# Tuning a minibinder against UreD, one substitution at a time

The starting design was a 91-residue minibinder aimed at the urease accessory protein UreD from Actinomycetes. All structures and binding outcomes here were predicted by computation, and none was measured.

Target sequence: MSGSDRAWAVPPPSWPVEPTGELHLAVGSRGNRSVATRQHHRGALRVIRPMYLDDSSQVTYVMVNPGGGYLGGDTYFTDVVVDDGARLLLTTQAATKVYRTPGNRARQRTEAVLGEGAVLEIIPDQLIAYRGAAYEQTTHVTMAPSAILISLDVVTPGWAPDGSAFGYDSVRLRTRVDIAGSPVLLDNLRLEPADGDMRALGLLEGHSHVGSLTVIGQRTDDGIIERVRALLANVGAGVRAAVTRIEGPGMLVRVLGHDTGTITALLLGVDALVRREWLGASPLVLRKY

Starting binder: MKKKIEEVKLSKDVKALIIREGDIVTLIIKDKDGNELMYVVYNRKTGDYYSENKLDQDDLEDASEFVSAPEEEFEEAMEEFIKKMKKLFEQ

Co-folded model of the target and the binder:
């Protein structure tokens, strides 16, 4: 029997028969480091070789879309298991570009399961939706109570040939987190320019870019919230930032601004604070070309 | 389609099996008792990749590096990976 028969037995998710790209990653502890114990990628989604960015034993994988962007009807599926005590960082090689989708929208789904003491950080580059693009992104994390999740998203005003902002049809980002079988976060960001003024109160409030950082961890208390709030109070003109404690053990940081770099730096500042206090780890240094 | 099977001794107690069948390359590292320490499958045409790693070593270059090599460099990259594995098991 061919050795490849075993590898391809992993069934696709409940999406269309064959996703445009899929990645399955299981990370566990081996000695003093976290390593991939199982890795599977197929189609237009893969990771490059792992990296260790600091001394914390956390393994970093950079996700790559070989196609250079998402097209209408594309479906991308990522499945991640972080075993007890293991630490994983997922990032990307470049901005996620979603091109015009004249037919079906492009979709990305991420499923993650975190064991006791596990750490998952999802820190991708910004999302750029082109004129006429419709995009849906869903993330579902199921985690043990002692696990830690940090997830970052930045959405730009998109791209159009004439330089206009908000030329895309729809951007929808949905995040669900369950701890020990109980939902603790349900976040739903829906940006649909044709439905109304994107800069209105309660949406972007005069800004072009929105960033979010989701932090889930049992060590969340009023102290760390106040330290995050103090960090956010130092923002300059043209930036609005706030932190809210969620119903469960965690917080949501929201930043509105006018450029990706400023928003990302601020959110990574919050990530650095959490890494120092909860993980004993250095700030992330992400160098990308 | 014919299989090409190559066996490479990594140490007294550990060997690698390299199986080539069309565009698919399979690498299996086994100990003397037949336990699989590493299992890798790569489709050189599509770039599809699968691995399972049961090595206890934490200083591990995984197989993903050699599978990413261009077609003309693939055999050299595999030889480099095998050389790293020999060093790993010679201590």
């Amino acid at each position: 029997m061919s050795g490849s028969d075993r590898a391809w037995a992993v069934p696709p998710p409940s999406w269309p028969v064959e996703p445009t790209g899929e990645l399955h990653l299981a990370v566990g502890s081996r000695g003093n480091r976290s390593v991939a114990t199982r890795q599977h990628h197929r189609g237009a989604l893969r990771v490059i070789r792992p990296m260790y960015l600091d001394d914390s034993s956390q393994v970093t994988y950079v996700m790559v879309n070989p196609g250079g962007g998402y097209l209408g009807g594309d479906t991308y599926f990522t499945d991640v298991v972080v075993d007890d005590g293991a630490r994983l960082l997922l990032t990307t090689q470049a901005a996620t570009k979603v091109y015009r989708t004249p037919g079906n929208r492009a979709r990305q789904r991420t499923e993650a399961v975190l064991g006791e003491g596990a750490v998952l950080e999802i820190i991708p580059d910004q999302l750029i939706a082109y004129r006429g693009a419709a995009y849906e992104q869903t993330t579902h994390v199921t985690m043990a109570p002692s696990a830690i999740l940090i997830s970052l998203d930045v959405v730009t005003p998109g791209w159009a040939p004439d330089g206009s902002a908000f030329g895309y049809d729809s951007v929808r980002l949905r995040t669900r987190v369950d701890i020990a079988g109980s939902p603790v976060l349900l976040d739903n960001l829906r940006l649909e320019p044709a439905d109304g003024d994107m800069r209105a109160l309660g949406l972007l409030e005069g800004h072009s870019h929105v960033g979010s950082l989701t932090v889930i961890g049992q060590r969340t208390d009023d102290g760390i919230i106040e330290r995050v709030r103090a960090l956010l109070a130092n923002v300059g003109a043209g930036v609005r930032a706030a932190v809210t404690r969620i119903e469960g053990p965690g917080m949501l940081v929201r930043v509105l601004g006018h450029d990706t770099g400023t928003i990302t730096a601020l959110l990574l500042g919050v990530d650095a604070l959490v890494r120092r206090e909860w993980l004993g780890a250095s700030p992330l240094v992400l160098r990308k070309y | 389609m014919k299989k090409k099977i190559e066996e490479v001794k990594l140490s007294k107690d550990v060997k690698a099996l390299i199986i080539r069948e069309g565009d698919i390359v399979t690498l299996i590292i086994k100990d003397k008792d037949g336990n699989e320490l590493m299992y890798v499958v790569y489709n050189r045409k599509t770039g599809d990749y699968y691995s399972e790693n049961k090595l206890d070593q934490d200083d591990l270059e995984d197989a993903s590096e050699f599978v990413s090599a261009p077609e003309e460099e693939f055999e050299e990259a595999m030889e480099e990976f095998i050389k790293k594995m020999k060093k790993l098991f010679e201590q």

The binder's fifth strand lay along a target strand, with binder Y49, S51 and N53 making backbone hydrogen bonds to target H41, Q39 and T37. Binder I24, Y39 and V41 rested against the target's N-terminal segment. Salt bridges joined binder E36 and E52 to target R6, and E61 and E65, on the binder's first helix, to target R49.

Each mutant was compared with the parent sequence, meaning the best design up to that point.

## 1. L55D

Following L55D, predicted binding to the target was greatly reduced. Binder L55, in a loop, had only grazed target R30, and the mutant could not be placed on the target with confidence. An aspartate near an arginine looks attractive, but proximity does not guarantee a salt bridge. So faint a contact does not explain a loss this large.

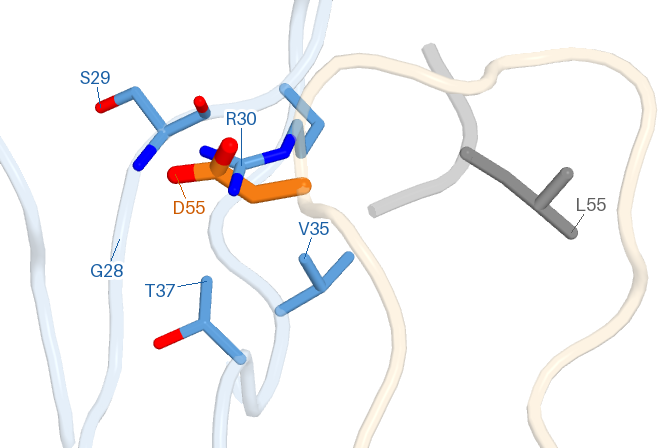
L55D on the parent's pose near target R30, V35 and T37, with the old side chain gray, the new one orange and target residues blue. These views use one predicted model apiece and draw its polar contacts as dashes; the text follows the consensus of the predictions, so the two can differ.

## 2. E52R

The E52R mutant was predicted to be a weaker binder than the parent sequence. Binder E52, on the fifth strand, had formed a salt bridge with target R6, and no reliable pose emerged with arginine there. Losing the negative partner for R6 was the likely cause.

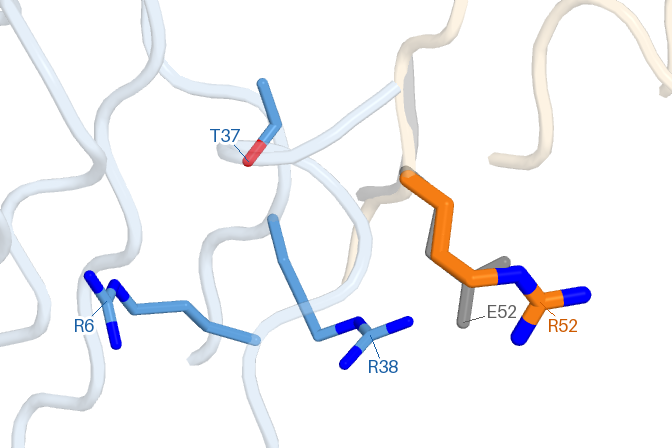
E52R with target R6, T37 and R38.

## 3. S51L

With S51L, the binder was expected to hold the target less well. Binder S51 had paired with target Q39 through the backbone, and the mutant's placement was uncertain. Leucine can make the same backbone bonds, so that contact alone does not explain the result, although extra bulk may have hindered the strand pairing.

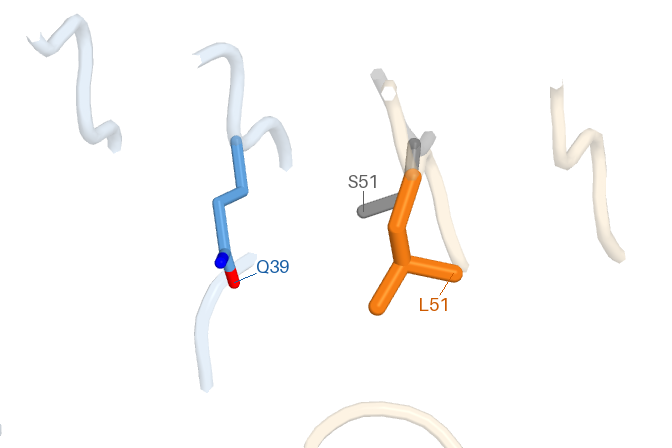
S51L on the parent's pose beside target Q39.

## 4. D48L

D48L appeared highly detrimental to predicted binding. Binder D48, early in the fifth strand, had nestled against target W8 and R42 and hydrogen-bonded to the backbone of target G43. The mutant had no dependable pose. Leucine is close to aspartate in size, which suggests that the polar, charged group was what mattered.

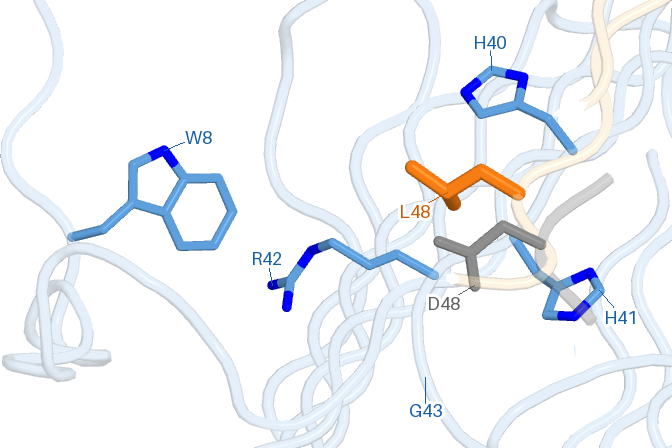
D48L among target W8, H40, H41, R42 and G43.

## 5. I24H

The I24H mutant showed essentially unchanged binding in the prediction. Binder I24, on the third strand, had leaned on target S4. Histidine kept that contact and also reached target W8, touching it and forming a hydrogen bond. A new hydrogen bond may only repay the cost of shedding water, and the substitution was not kept.

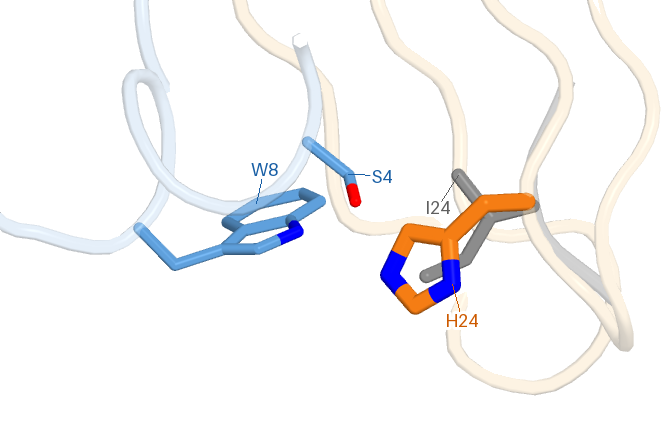
I24H with target S4 and W8.

## 6. E36A

Following E36A, modelled binding was reduced. From its loop, binder E36 had supplied the other salt bridge to target R6. Alanine offers neither the charge nor the reach, and the complex could no longer be modelled confidently. Apparently binder E52 was not enough on its own.

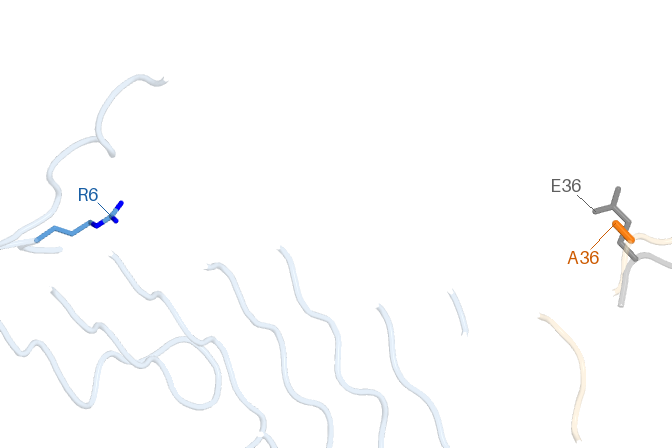
E36A with target R6.

## 7. Y39T

The Y39T mutant was a weaker predicted binder than the parent sequence. Binder Y39, on the fourth strand, had lain against target G3 and R6 and hydrogen-bonded to the G3 backbone. Threonine made no lasting contact, and binder V41 lost touch with target A7.

New hydrogen bonds, from the backbone of binder L55 to target R30 and from binder D62 to target Y61, did not compensate. Threonine retains a hydroxyl but was probably too short to stand in for the ring.

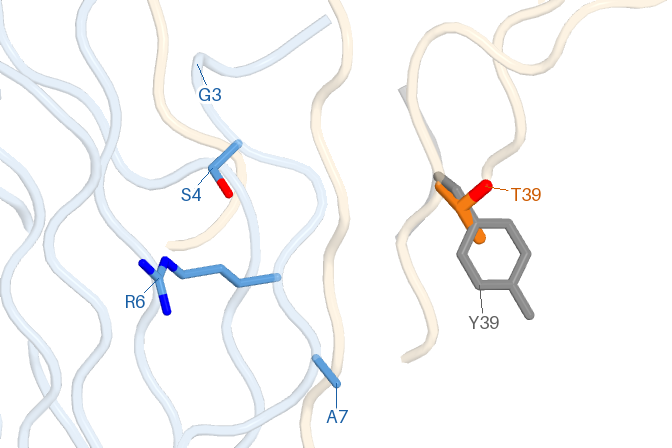
Y39T with target G3, S4, R6 and A7.

## 8. Y50R

As for Y50R, the computed binding was worse. Binder Y50, in the middle of the fifth strand, had packed against target A7, R38 and H40, whereas arginine kept only H40. Binder E52 gained a contact with target R38, but binder I24 and Y39 lost their hold on target S4 and G3, respectively. The broad ring seemed to brace the target's N-terminal helix and its strand together in a way that a flexible side chain could not.

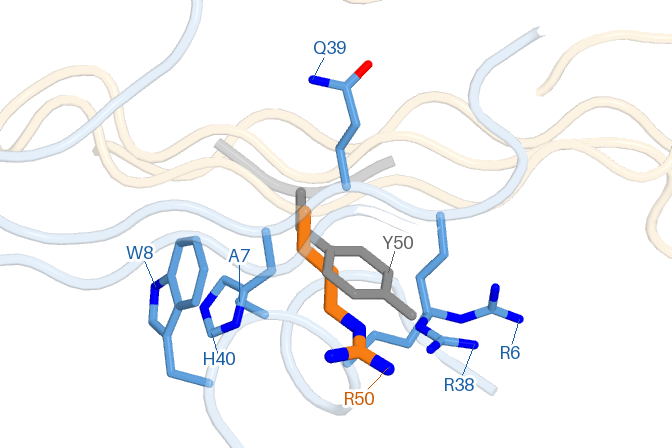
Y50R with target R6, A7, R38 and H40.

## 9. S64R

S64R appeared beneficial to predicted binding. Binder S64, on the first helix, had made no consistent contact with the target. Arginine reached across and hydrogen-bonded to the backbone of target V47 and I48. Its length and hydrogen-bond donors probably suited the exposed carbonyls of this loop, even on a target rich in positive charge.

The surrounding contacts also changed. The backbone of binder T46 bonded to target R46, while binder Q57 met target V35 and bonded to the A36 backbone. Binder I24 left target S4, and binder G47 and D58 lost their hydrogen bonds to target H41 and N32. The S64R mutant became the parent sequence.

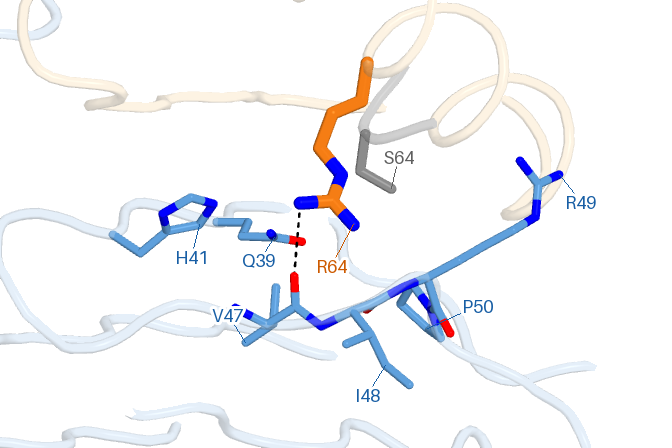
S64R with target V47, I48, R49 and P50.

## 10. E61Q

The E61Q mutant showed reduced binding in the model. In the new parent, binder E61 on the first helix rested against target R49 and P50, and the salt bridge to R49 came from its neighbor, binder D62. Glutamine kept only the R49 contact, and the D62 bridge disappeared. An amide of the same length as glutamate seemingly offered nothing to offset those losses.

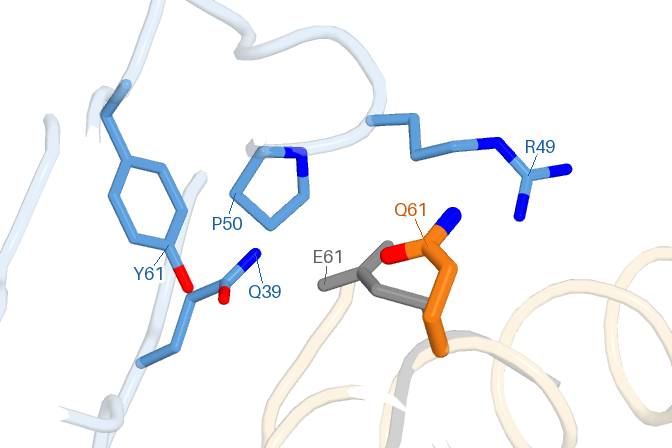
E61Q with target Q39, R49, P50 and Y61.

## 11. E52L

Following E52L, predicted binding fell sharply. Leucine could not replace the salt bridge from binder E52 to target R6, and no trustworthy pose was found. Both a positive and a nonpolar replacement had now fared poorly, pointing to a need for the acid itself.

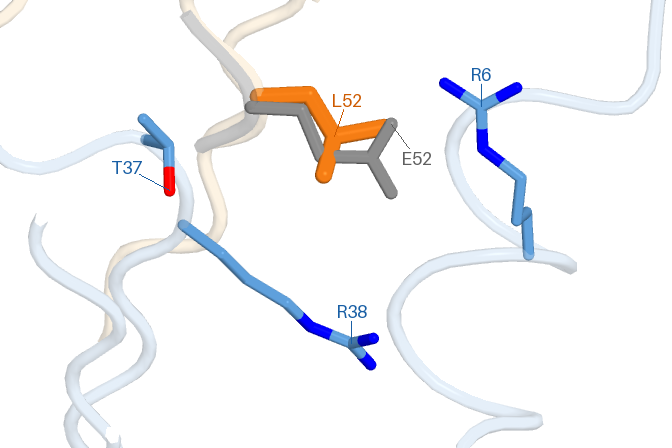
E52L on the parent's pose near target R6, T37 and R38.

## 12. E36Y

The E36Y mutant was expected to bind more weakly than the parent sequence. The salt bridge from binder E36 to target R6 gave way to a tyrosine with no stable target contact. The binder shifted, and the bridge between binder D62 and target R49 was lost as well. An aromatic ring can stack on arginine, but this one did not, and as with alanine the missing charge was the likely problem.

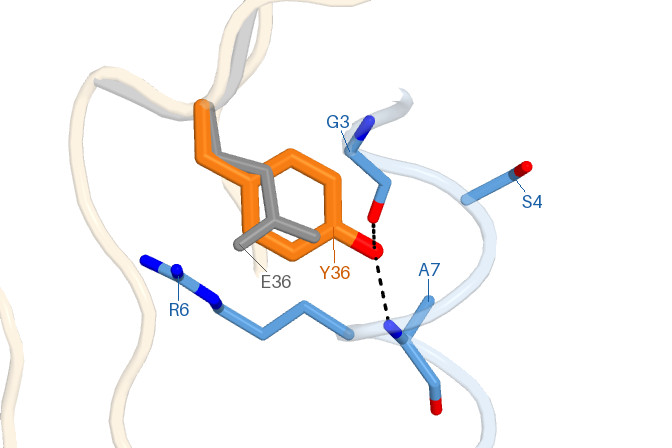
E36Y near target G3, S4, R6 and A7, with the parent laid onto the mutant's pose.

## 13. D48F

For D48F, the prediction was much worse binding. In this parent, binder D48 still sat against target W8 and R42, and phenylalanine left the pose unresolved. A ring might seem a good partner for tryptophan and arginine, but together with D48L the result suggested that this site preferred a small, polar acid to a hydrophobic group.

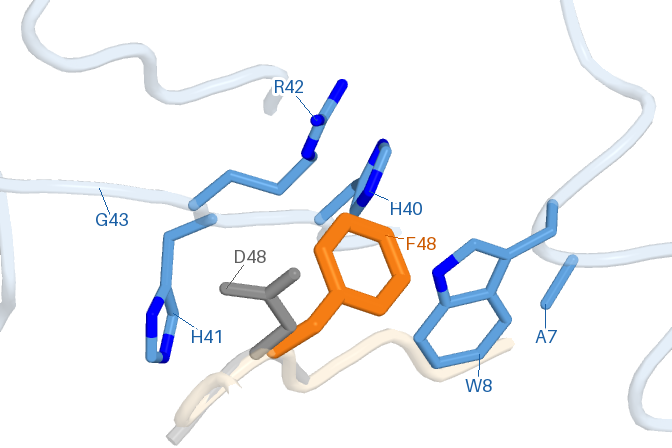
D48F on the parent's pose near target W8, R42 and G43.

## 14. Y50S

Y50S appeared detrimental to modelled binding. Serine traded the packing of binder Y50 on target A7, R38 and H40 for a hydrogen bond to H40, and the backbone of binder Y49 bonded to that histidine too. Meanwhile, target R6 lost its salt bridges with binder E36 and E52 and its contact with binder Y39. As with arginine, removing the ring seemed to loosen the grip on the target's N-terminal segment.

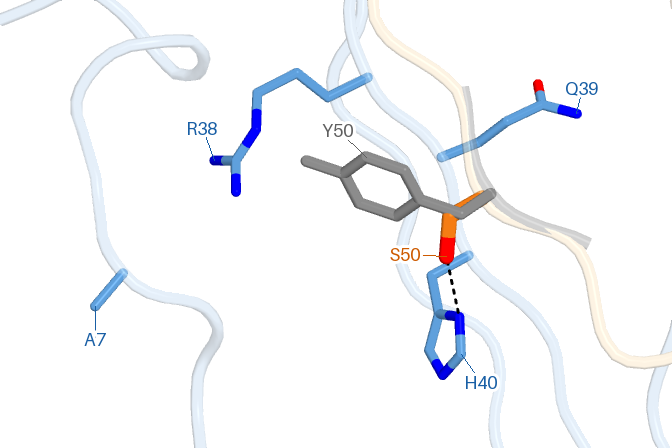
Y50S with target A7, R38, Q39 and H40.

## 15. E61N

The E61N mutant showed improved predicted binding. Binder E61 had touched target R49 and P50. Asparagine stayed against R49 and formed a hydrogen bond to the P50 backbone. Glutamine had removed the same charge and done worse, so neutrality alone could not explain the gain. More likely, a side chain shorter by one carbon put the amide in the right place. E61N joined S64R in the parent sequence.

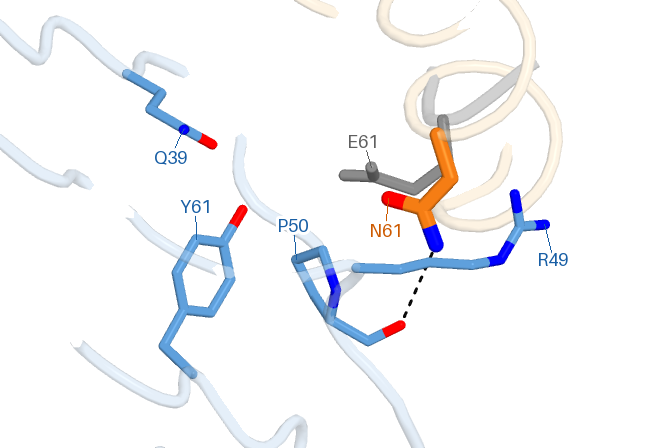
E61N with target Q39, R49, P50 and Y61.

## 16. G47D

Following G47D, predicted binding was enhanced. Binder G47, at the start of the fifth strand, had only brushed target H41 and R46. Aspartate lay against R46 and formed a salt bridge with it, plausibly helping by giving that arginine a charged partner where glycine had no side chain to offer. The substitution was kept.

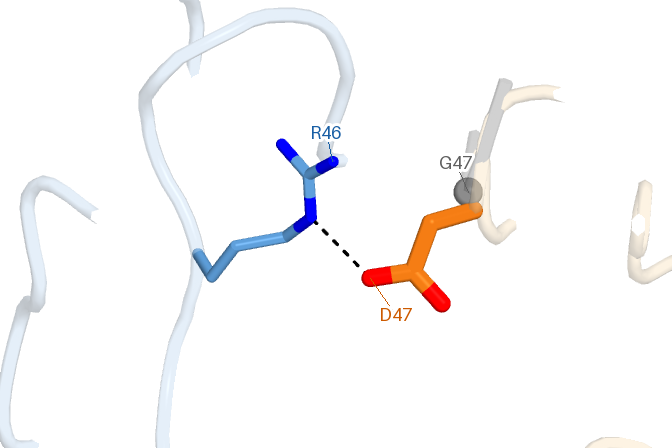
G47D with target R46.

## The resulting design

The best design carried G47D, E61N and S64R. It was predicted to bind far better than the starting design, and its interface was modelled with confidence.

Final binder: MKKKIEEVKLSKDVKALIIREGDIVTLIIKDKDGNELMYVVYNRKTDDYYSENKLDQDDLNDAREFVSAPEEEFEEAMEEFIKKMKKLFEQ

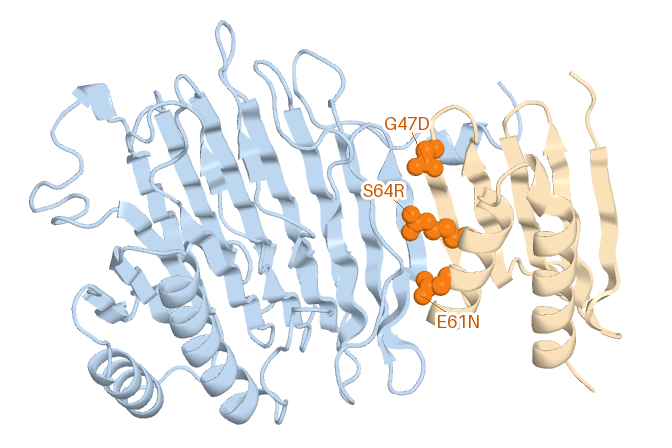
The whole final complex, with the target pale blue, the binder pale orange and the side chains that differ from the start as orange spheres.

## What this target wants from a binder

The predictions favored a strand paired with target T37, Q39 and H41 through binder N53, S51 and Y49, with serine preferred to leucine at 51. They also favored acids facing the target's arginines: binder E36 and E52 at R6, D47 at R46, D48 beside R42, and D62 and E65 at R49. Tyrosines at binder positions 39 and 50 supplied packing against the target's N-terminal helix that the replacements tried could not match.

Along the binder's first helix, the models preferred hydrogen-bond donors of the right length for the target's loop backbone: a short asparagine at 61 for target P50 and a long arginine at 64 for target V47. Binder Q57 also met several target residues, although it was never varied.

The predictions argued against giving up the acids at binder positions 36, 48 and 52, especially for hydrophobic residues at 48 and 52, and against replacing the tyrosines at 39 and 50. They also disfavored aspartate at binder position 55, a reminder that a nearby arginine does not make every added acid useful.